# A Mixed Surface: Greasy Patches Among Charges

How does a binder hold a surface that is oily in one spot and charged in the next? The target is a carrier domain-containing protein from Candidatus Woesebacteria, and the sequence shown may be one domain of it. Its site mixes greasy side chains (Met6, Ile15, Leu19) with charged ones (Lys14, Glu18, Lys58), and loops around Gly5 and Gly59 expose backbone that can hydrogen-bond. A binder has to match all three features at once.

Target sequence: MSIKGMLDNKNNAKIVLELLASHLGVEPDDVSEDDSLTTDLHMRVTDISDFLGSLEEKGIDVDEIDLAEIETVGELIEALGENL

The binder is a nanobody, numbered here sequentially along its chain. The first baseline is this design:

Starting binder: QVQLVESGGGSVQAGGSLRLSCAASGRTDSIKITAWFRQAPGKERENVAVIFAPDGFTYYAESVKGRFTISRDNAKNTVYLQMNSLKPEDTAVYYCAARVLVTLSSGEEKYMDYWGQGTQVTVSS

In silico complex, binder last:
Amino acid sequence: MSIKGMLDNKNNAKIVLELLASHLGVEPDDVSEDDSLTTDLHMRVTDISDFLGSLEEKGIDVDEIDLAEIETVGELIEALGENL
Amino acid sequence: QVQLVESGGGSVQAGGSLRLSCAASGRTDSIKITAWFRQAPGKERENVAVIFAPDGFTYYAESVKGRFTISRDNAKNTVYLQMNSLKPEDTAVYYCAARVLVTLSSGEEKYMDYWGQGTQVTVSS
């Protein structure tokens, strides 16, 4: 039995992008991995924390995510993949 | 603690429809995510669709968007995959999977993944 098995596929980044886009109220095509969470997507720290809380409620492990180390959407996706 | 049983697979001509079912039993109230995966011979297993239990948010692989619909019947603890406009490239074994929040004997909570046995879907041209 593997903790990684269900979400361990090449589409993990796309799932996170769609969840983030939904949280922001935009289309997935409007979010890029190169986007800065704060300057490009205009998320305050509390907005980012709220998004992580929503992921945790959905069953995505967000423990050990260090927001001080994360600036872009791509960096967030990579950190979530390490916890998936 | 959770058992998943797929059903509804079979053979169909291109353009046809099938509905797959994933019946869950056991501690089903702790299921957080249910997903369908598929694996064709010689290919890697791929995610097809996901449904999240709290709010019903759904995700679809690009190759199935607009044709497949994932849904959940909470009263029956069953997740469905309605597959319309089927193509030969949809031929695969389809697997249901669930992510469950489990409390270990230590008191620690952990996410555990459970898989069904798979059901064959064959789409002929």

All structures and binding outcomes here are computed from models of the two proteins together, not measured, so real binding remains unknown.

In each round, mutations are made on the baseline, which changes only when a variant is predicted to do better.

## CDR2 and the outer part of CDR3

Round 1: what do p.Phe52Tyr/p.Asp55Glu/p.Tyr59Ser do to CDR2?

Result: computed binding goes down sharply, and the baseline stays. Before, Phe52 lies against target Leu19 and Lys58, Asp55 forms a salt bridge with target Lys58, and Tyr59 covers target Lys14, Ile15 and Glu18. The variant has no reliably modelled placement, so its new contacts cannot be read. Serine is too small to replace a tyrosine's coverage, which may contribute, but the three changes are not separated.

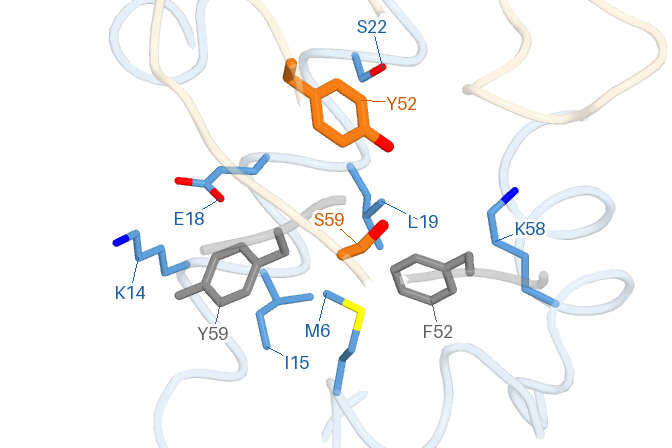
Close-up of p.Tyr59Ser and p.Phe52Tyr, with the old side chains gray, the new ones orange and target residues including Lys14, Ile15, Glu18 and Lys58 blue. The close-ups each come from a single predicted structure, whose polar contacts are dashed; some don't hold up in repeat predictions, and the text doesn't count them.

Round 2: does the hydroxyl of Tyr114, in CDR3, matter? The mutation is p.Tyr114Phe.

Result: predicted affinity is essentially unchanged, and the baseline stays. Neither side chain has a lasting contact with the target, which plausibly explains the small effect. Elsewhere, binder Ala35 loses its contact with target Met6, with no visible penalty.

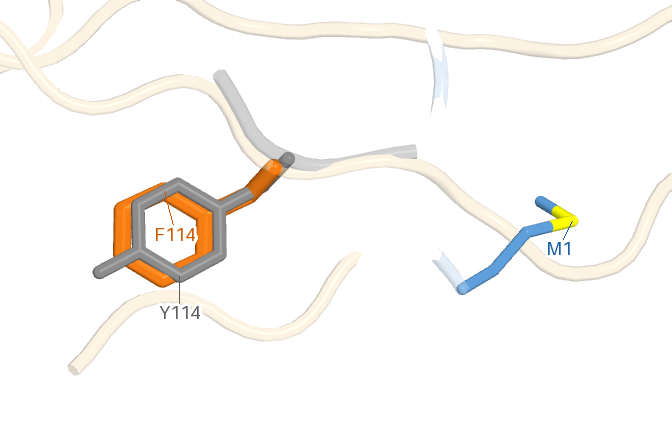
Close-up of p.Tyr114Phe, with target Met1 drawn.

Round 3: can CDR3 accept a proline at position 105, through p.Ser105Pro?

Result: the modelled interface holds level, so the baseline stays. Position 105 makes no steady contact with the target before or after. Binder Ile33 no longer touches target Lys58, but the prediction hardly registers it. The proline seems tolerated, perhaps because this position sits clear of the target.

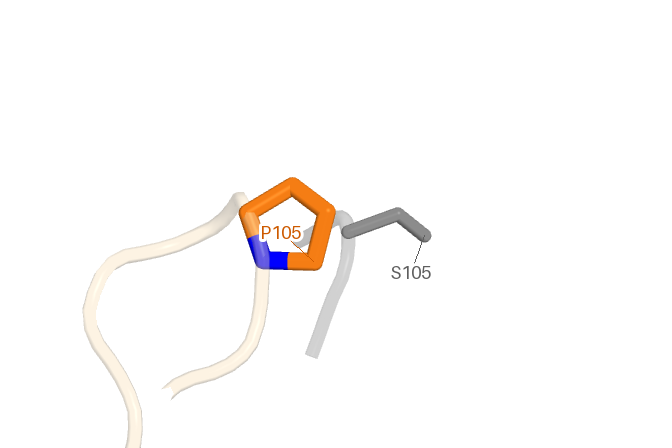
Close-up of p.Ser105Pro, with no target residue near enough to be drawn.

## CDR1 and the two ends of CDR3

Round 4: what follows from p.Ile33Lys/p.Val50Pro/p.Tyr111Leu, which span CDR1, CDR2 and CDR3?

Result: the variant is predicted to bind more weakly, and the baseline stays. Ile33 had rested on target Met6, Lys58 and Gly59; Lys33 instead hydrogen-bonds to the backbone of target Leu84. Tyr111 had contacted target Gly59 and Asp61 and hydrogen-bonded to the backbone of target Glu56, whereas Leu111 makes only a marginal contact with Asp61. Position 50 had little contact to lose. The whole binder shifts, and Phe52 gains target Ile60 and Leu84. Swapping a greasy side chain for a charged one beside Met6 may hurt, though the mutations cannot be told apart.

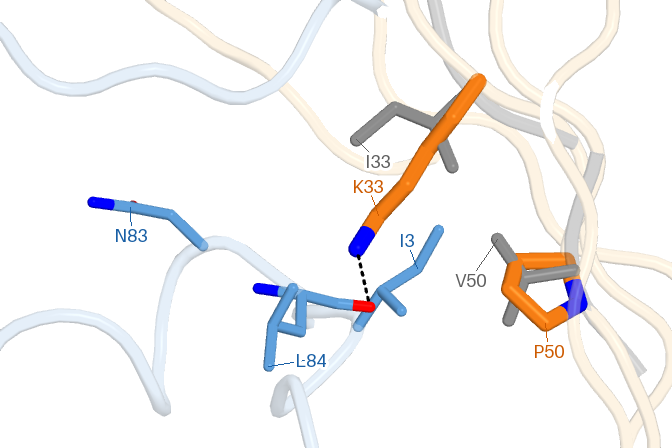
Close-up of p.Ile33Lys and p.Val50Pro, the old binder laid onto the new pose, with target Ile3, Asn83 and Leu84 drawn.

Round 5: how do p.Arg99Ile/p.Asp113Gln, both in CDR3, affect the grip on the target's loops?

Result: predicted affinity falls steeply, and the baseline stays. Arg99 had hydrogen-bonded to the backbone of target Gly59, and Asp113 to the backbones of target Gly5 and Met6. The new complex cannot be placed with confidence. Isoleucine's side chain cannot hydrogen-bond, a likely part of the loss, but the share due to glutamine is unknown.

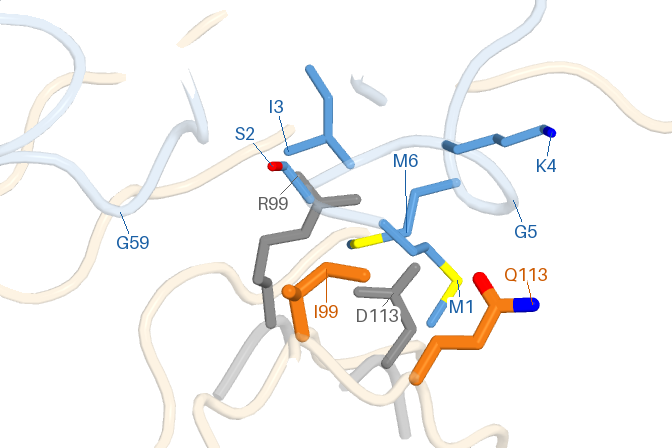
Close-up of p.Arg99Ile and p.Asp113Gln, with target residues including Gly5, Met6 and Gly59 drawn.

Round 6: what if CDR2 trades its acid and its ring, through p.Asp55Tyr/p.Phe57Asp?

Result: the modelled interface deteriorates badly, and the baseline stays. Asp55 had paired with target Lys58, while Phe57 had covered target Glu18, Leu19 and Ser22. No trustworthy pose emerges for the variant. One plausible reason is that the pair removes a charge facing a lysine and puts another near target Glu18, an acid.

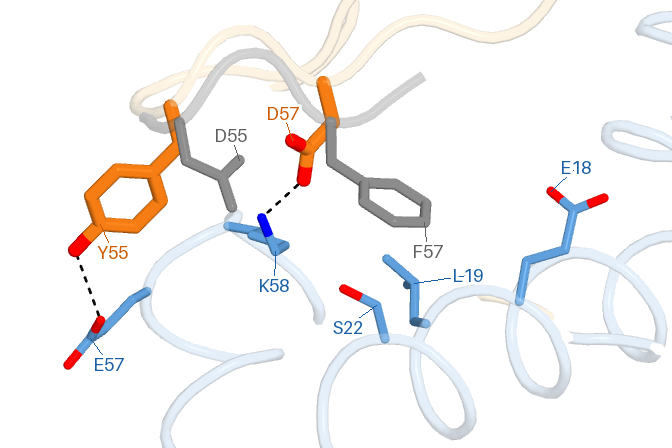
Close-up of p.Phe57Asp and p.Asp55Tyr, with target Glu18, Leu19, Ser22, Glu57 and Lys58 drawn.

Round 7: can a small hydroxyl stand in for the acid at position 113? The mutation is p.Asp113Ser.

Result: a single substitution is enough to send computed binding down by a large margin, so the baseline stays. Asp113 had hydrogen-bonded to the backbones of target Gly5 and Met6 and rested against Met6. With serine, the model settles on no dependable arrangement. Serine is shorter and uncharged, so it probably serves this loop less well.

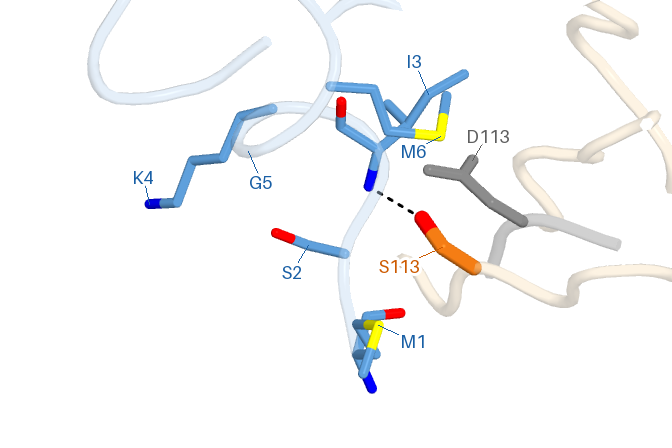
Close-up of p.Asp113Ser, with target residues including Gly5 and Met6 drawn.

Round 8: what do p.Tyr59Asn/p.Tyr111Arg do, replacing one tyrosine in CDR2 and another in CDR3?

Result: the variant is predicted to bind far more weakly, and the baseline stays. Tyr59 had spanned target Lys14, Ile15 and Glu18; Tyr111 had met target Gly59 and Asp61 and hydrogen-bonded to the backbone of Glu56. The modelled pose is too uncertain to interpret. Losing two aromatic rings likely costs contact surface, though neither change is tested alone here.

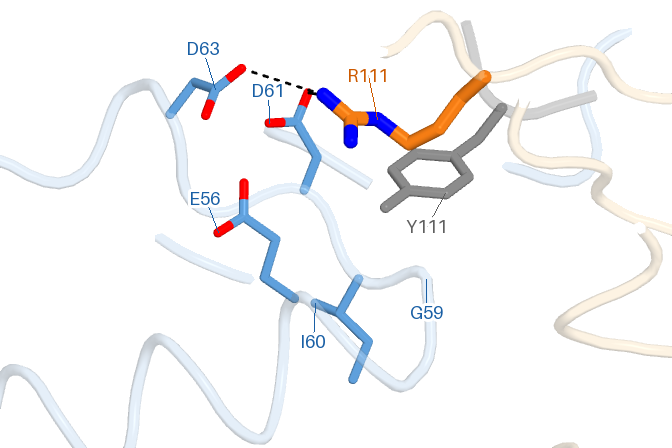
Close-up of p.Tyr111Arg, with target Glu56, Gly59, Ile60, Asp61 and Asp63 drawn.

## Position 113 and the CDR2 edge

Round 9: what does a longer acid do at position 113, alongside the proline seen earlier? The mutations are p.Ser105Pro/p.Asp113Glu.

Result: computed binding goes up, and both mutations join the baseline. Glu113 keeps the hydrogen bond to the backbone of target Met6 and touches both Gly5 and Met6. Some contacts disappear, including the hydrogen bond from Tyr111 to the backbone of target Glu56. Since p.Ser105Pro alone made no difference, the gain probably comes from the glutamate, whose extra length keeps the acid.

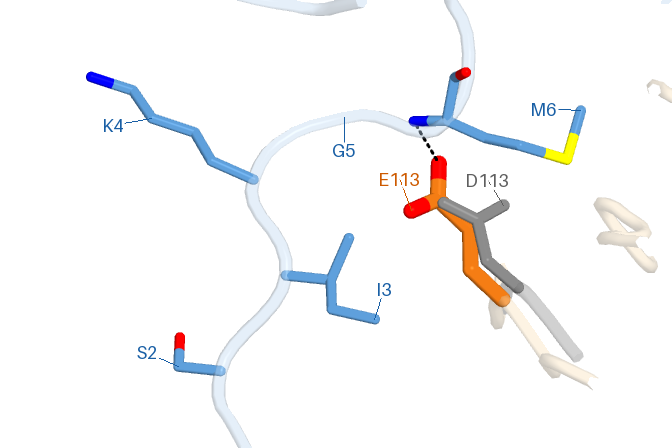
Close-up of p.Asp113Glu, with target residues including Gly5 and Met6 drawn.

Round 10: is proline needed at position 54 in CDR2, or will p.Pro54Val serve?

Result: the modelled interface improves, and valine enters the baseline. Both side chains rest on target Lys58, so the list of contacts does not explain the gain.

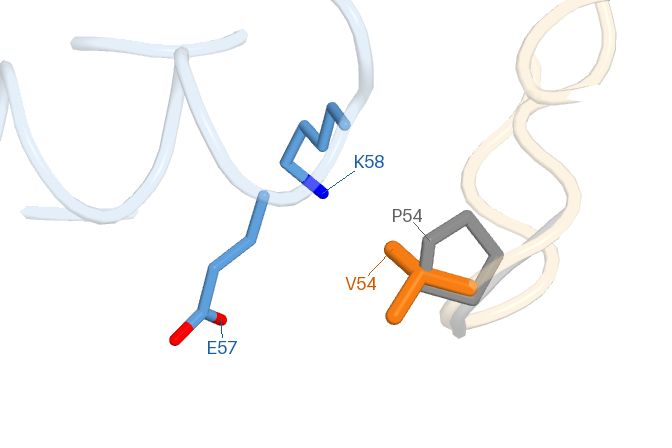
Close-up of p.Pro54Val, with target Glu57 and Lys58 drawn.

Round 11: could an arginine at position 59 exploit target Glu18? The mutation is p.Tyr59Arg.

Result: predicted affinity drops heavily, and the baseline stays. Arg59 does form a salt bridge with target Glu18 and still touches Ile15, but it loses Lys14. The pose shifts, and binder Phe37 loses target Met6. The new charge pair evidently does not make up for the tyrosine in the model; a missing aromatic ring is a plausible reason.

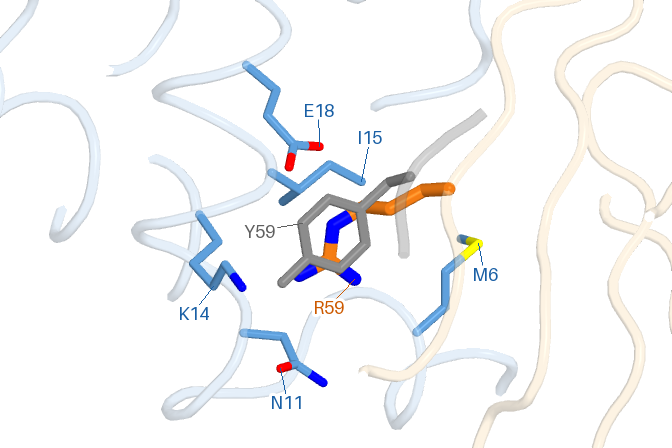
Close-up of p.Tyr59Arg, with target Met6, Asn11, Lys14, Ile15 and Glu18 drawn.

## Around Met6 and Lys58

Round 12: what comes of p.Ile33Leu/p.Leu104Thr/p.Lys110Val, one mutation in CDR1 and two in CDR3?

Result: the variant is predicted to bind more tightly, and all three mutations are carried forward. Leu33 stays on target Met6 but gives up Gly59, while positions 104 and 110 have no steady target contact in either version. Glu113 also loses its touch on target Gly5. The contacts do not account for the improvement, nor show which mutation brings it.

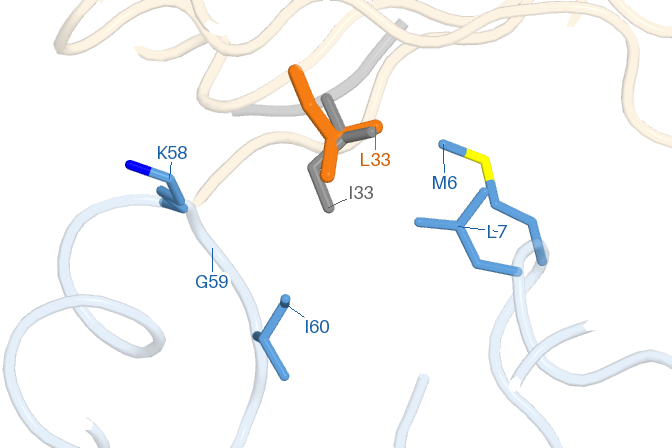
Close-up of p.Ile33Leu, with target Met6, Leu7, Lys58, Gly59 and Ile60 drawn.

Round 13: how do two subtle changes, p.Val54Ile/p.Tyr111Phe, fare together?

Result: computed binding goes down, and the baseline stays. Val54 had rested on target Lys58, but Ile54 lies against Glu57 instead. Phe111 keeps the tyrosine's contacts with target Gly59 and Asp61. A greasy chain beside an acid may be a poorer match, yet the lost hydroxyl at 111 could matter too.

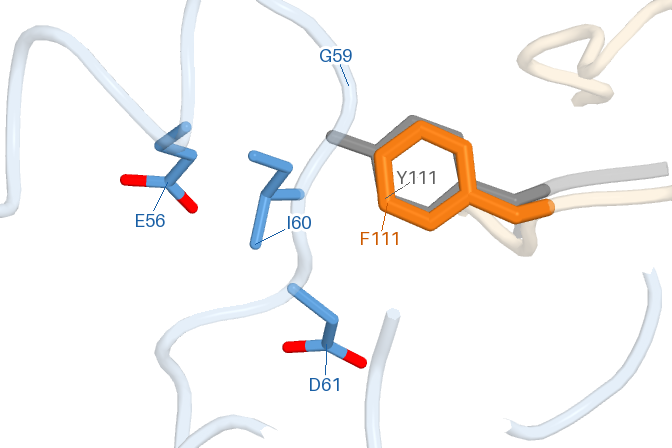
Close-up of p.Tyr111Phe, with target Glu56, Gly59, Ile60 and Asp61 drawn.

Round 14: would a larger ring at position 52 cover more, as in p.Phe52Trp?

Result: the modelled interface deteriorates greatly, and the baseline stays. Phe52 had touched target Ile15, Leu19 and Lys58. Trp52 loses Ile15, though it gains a hydrogen bond to the backbone of Lys58. Elsewhere, Tyr111 loses target Asp61 and Trp115 loses Met6. Tryptophan's bulk is probably a poor fit here.

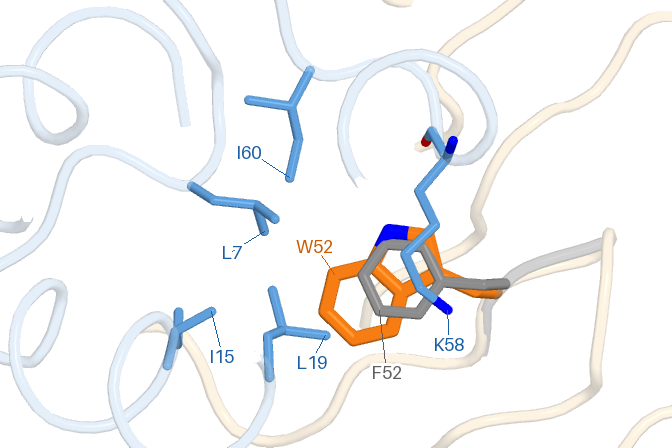
Close-up of p.Phe52Trp, with target Leu7, Ile15, Leu19, Lys58 and Ile60 drawn.

Round 15: what happens with p.Phe52His/p.Asp55Gly, a polar ring and no side chain to speak of?

Result: a large fall in predicted affinity, so the baseline stays. Phe52's greasy contacts and Asp55's salt bridge with target Lys58 are both at stake, and the variant yields no confident placement. Glycine cannot form that salt bridge, a likely contributor, but the two effects remain entangled.

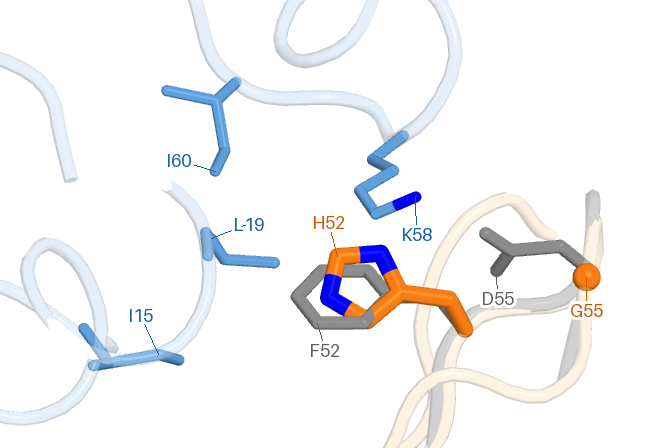
Close-up of p.Phe52His and p.Asp55Gly, the variant laid onto the earlier design's pose, with target Ile15, Leu19, Lys58 and Ile60 drawn.

Round 16: is any acid good enough at position 55? The mutations are p.Asp55Glu/p.Ala98Gly.

Result: the variant is predicted to bind much more weakly, and the baseline stays. Asp55 had held target Lys58 in a salt bridge, while Ala98 only grazed target Met6. Once more, no pose can be trusted. Glutamate keeps the charge, so its extra length may be the problem, but the glycine in CDR3 could also contribute.

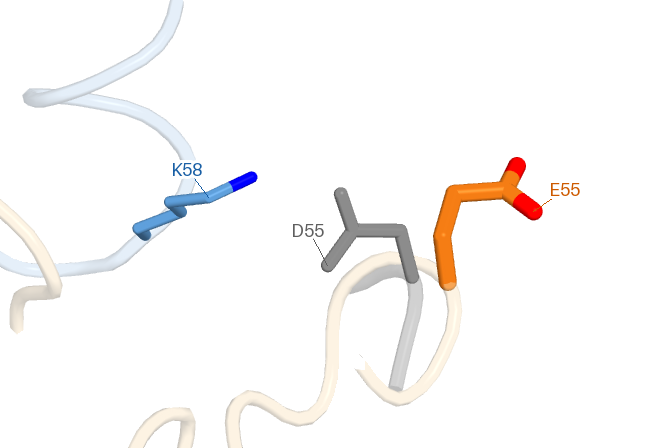
Close-up of p.Asp55Glu, the variant laid onto the earlier design's pose, with target Lys58 drawn.

Round 17: does a lysine suit position 112 in CDR3, through p.Met112Lys?

Result: predicted affinity falls, and the baseline stays. Neither residue has a steady contact with the target, so the contacts leave this result unexplained.

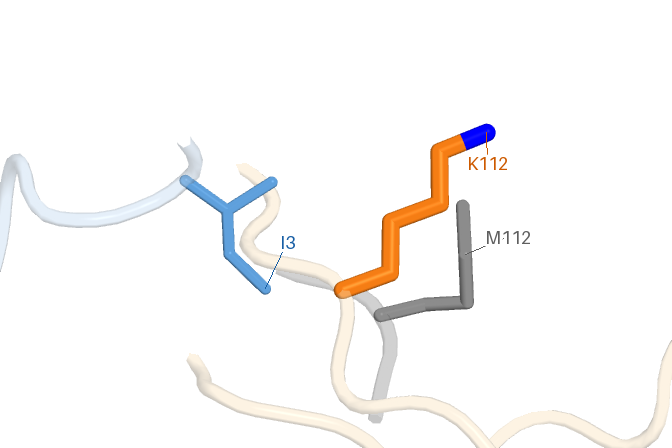
Close-up of p.Met112Lys, with target Ile3 drawn.

## The best design and what the site wants

The best design is the baseline left by round 12. It carries p.Ile33Leu, p.Pro54Val, p.Leu104Thr, p.Ser105Pro, p.Lys110Val and p.Asp113Glu, and is predicted to bind far more tightly than the start.

Final binder: QVQLVESGGGSVQAGGSLRLSCAASGRTDSIKLTAWFRQAPGKERENVAVIFAVDGFTYYAESVKGRFTISRDNAKNTVYLQMNSLKPEDTAVYYCAARVLVTTPSGEEVYMEYWGQGTQVTVSS

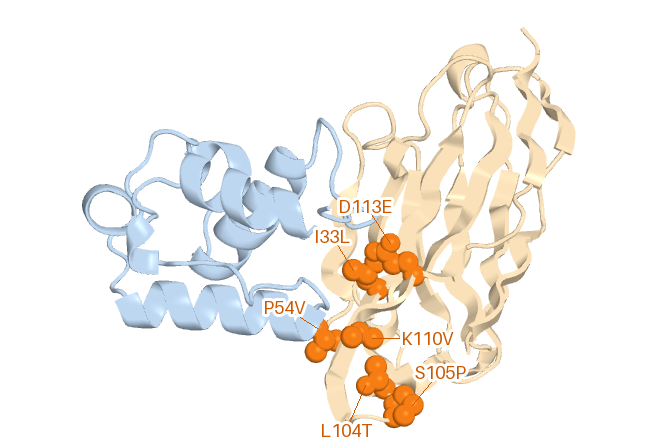
The whole final complex, with the target pale blue, the binder pale orange and the side chains that differ from the start shown as orange spheres.

The predictions favor a binder that meets each patch in kind. Over target Ile15, Leu19 and Lys58, position 52 wants phenylalanine: tryptophan alone does much worse, and tyrosine and histidine fail in company. Position 59 wants tyrosine across target Lys14, Ile15 and Glu18, since even an arginine that pairs with Glu18 falls well short.

Opposite target Lys58, aspartate at 55 looks best, although every replacement there came with other mutations. Valine at 54 improves on proline, while isoleucine remains in doubt. Near target Met6 and Gly5, position 113 wants an acid, probably glutamate, and serine is to be avoided. Position 33 is best kept greasy, with leucine a reasonable choice.

Arg99 and Phe57 have useful contacts, as does Tyr111, but their replacements were only tested in combination, so keeping them is the cautious course. Finally, distance from the target does not guarantee freedom: positions 105 and 114 tolerate change, yet lysine at 112 is predicted to cost affinity.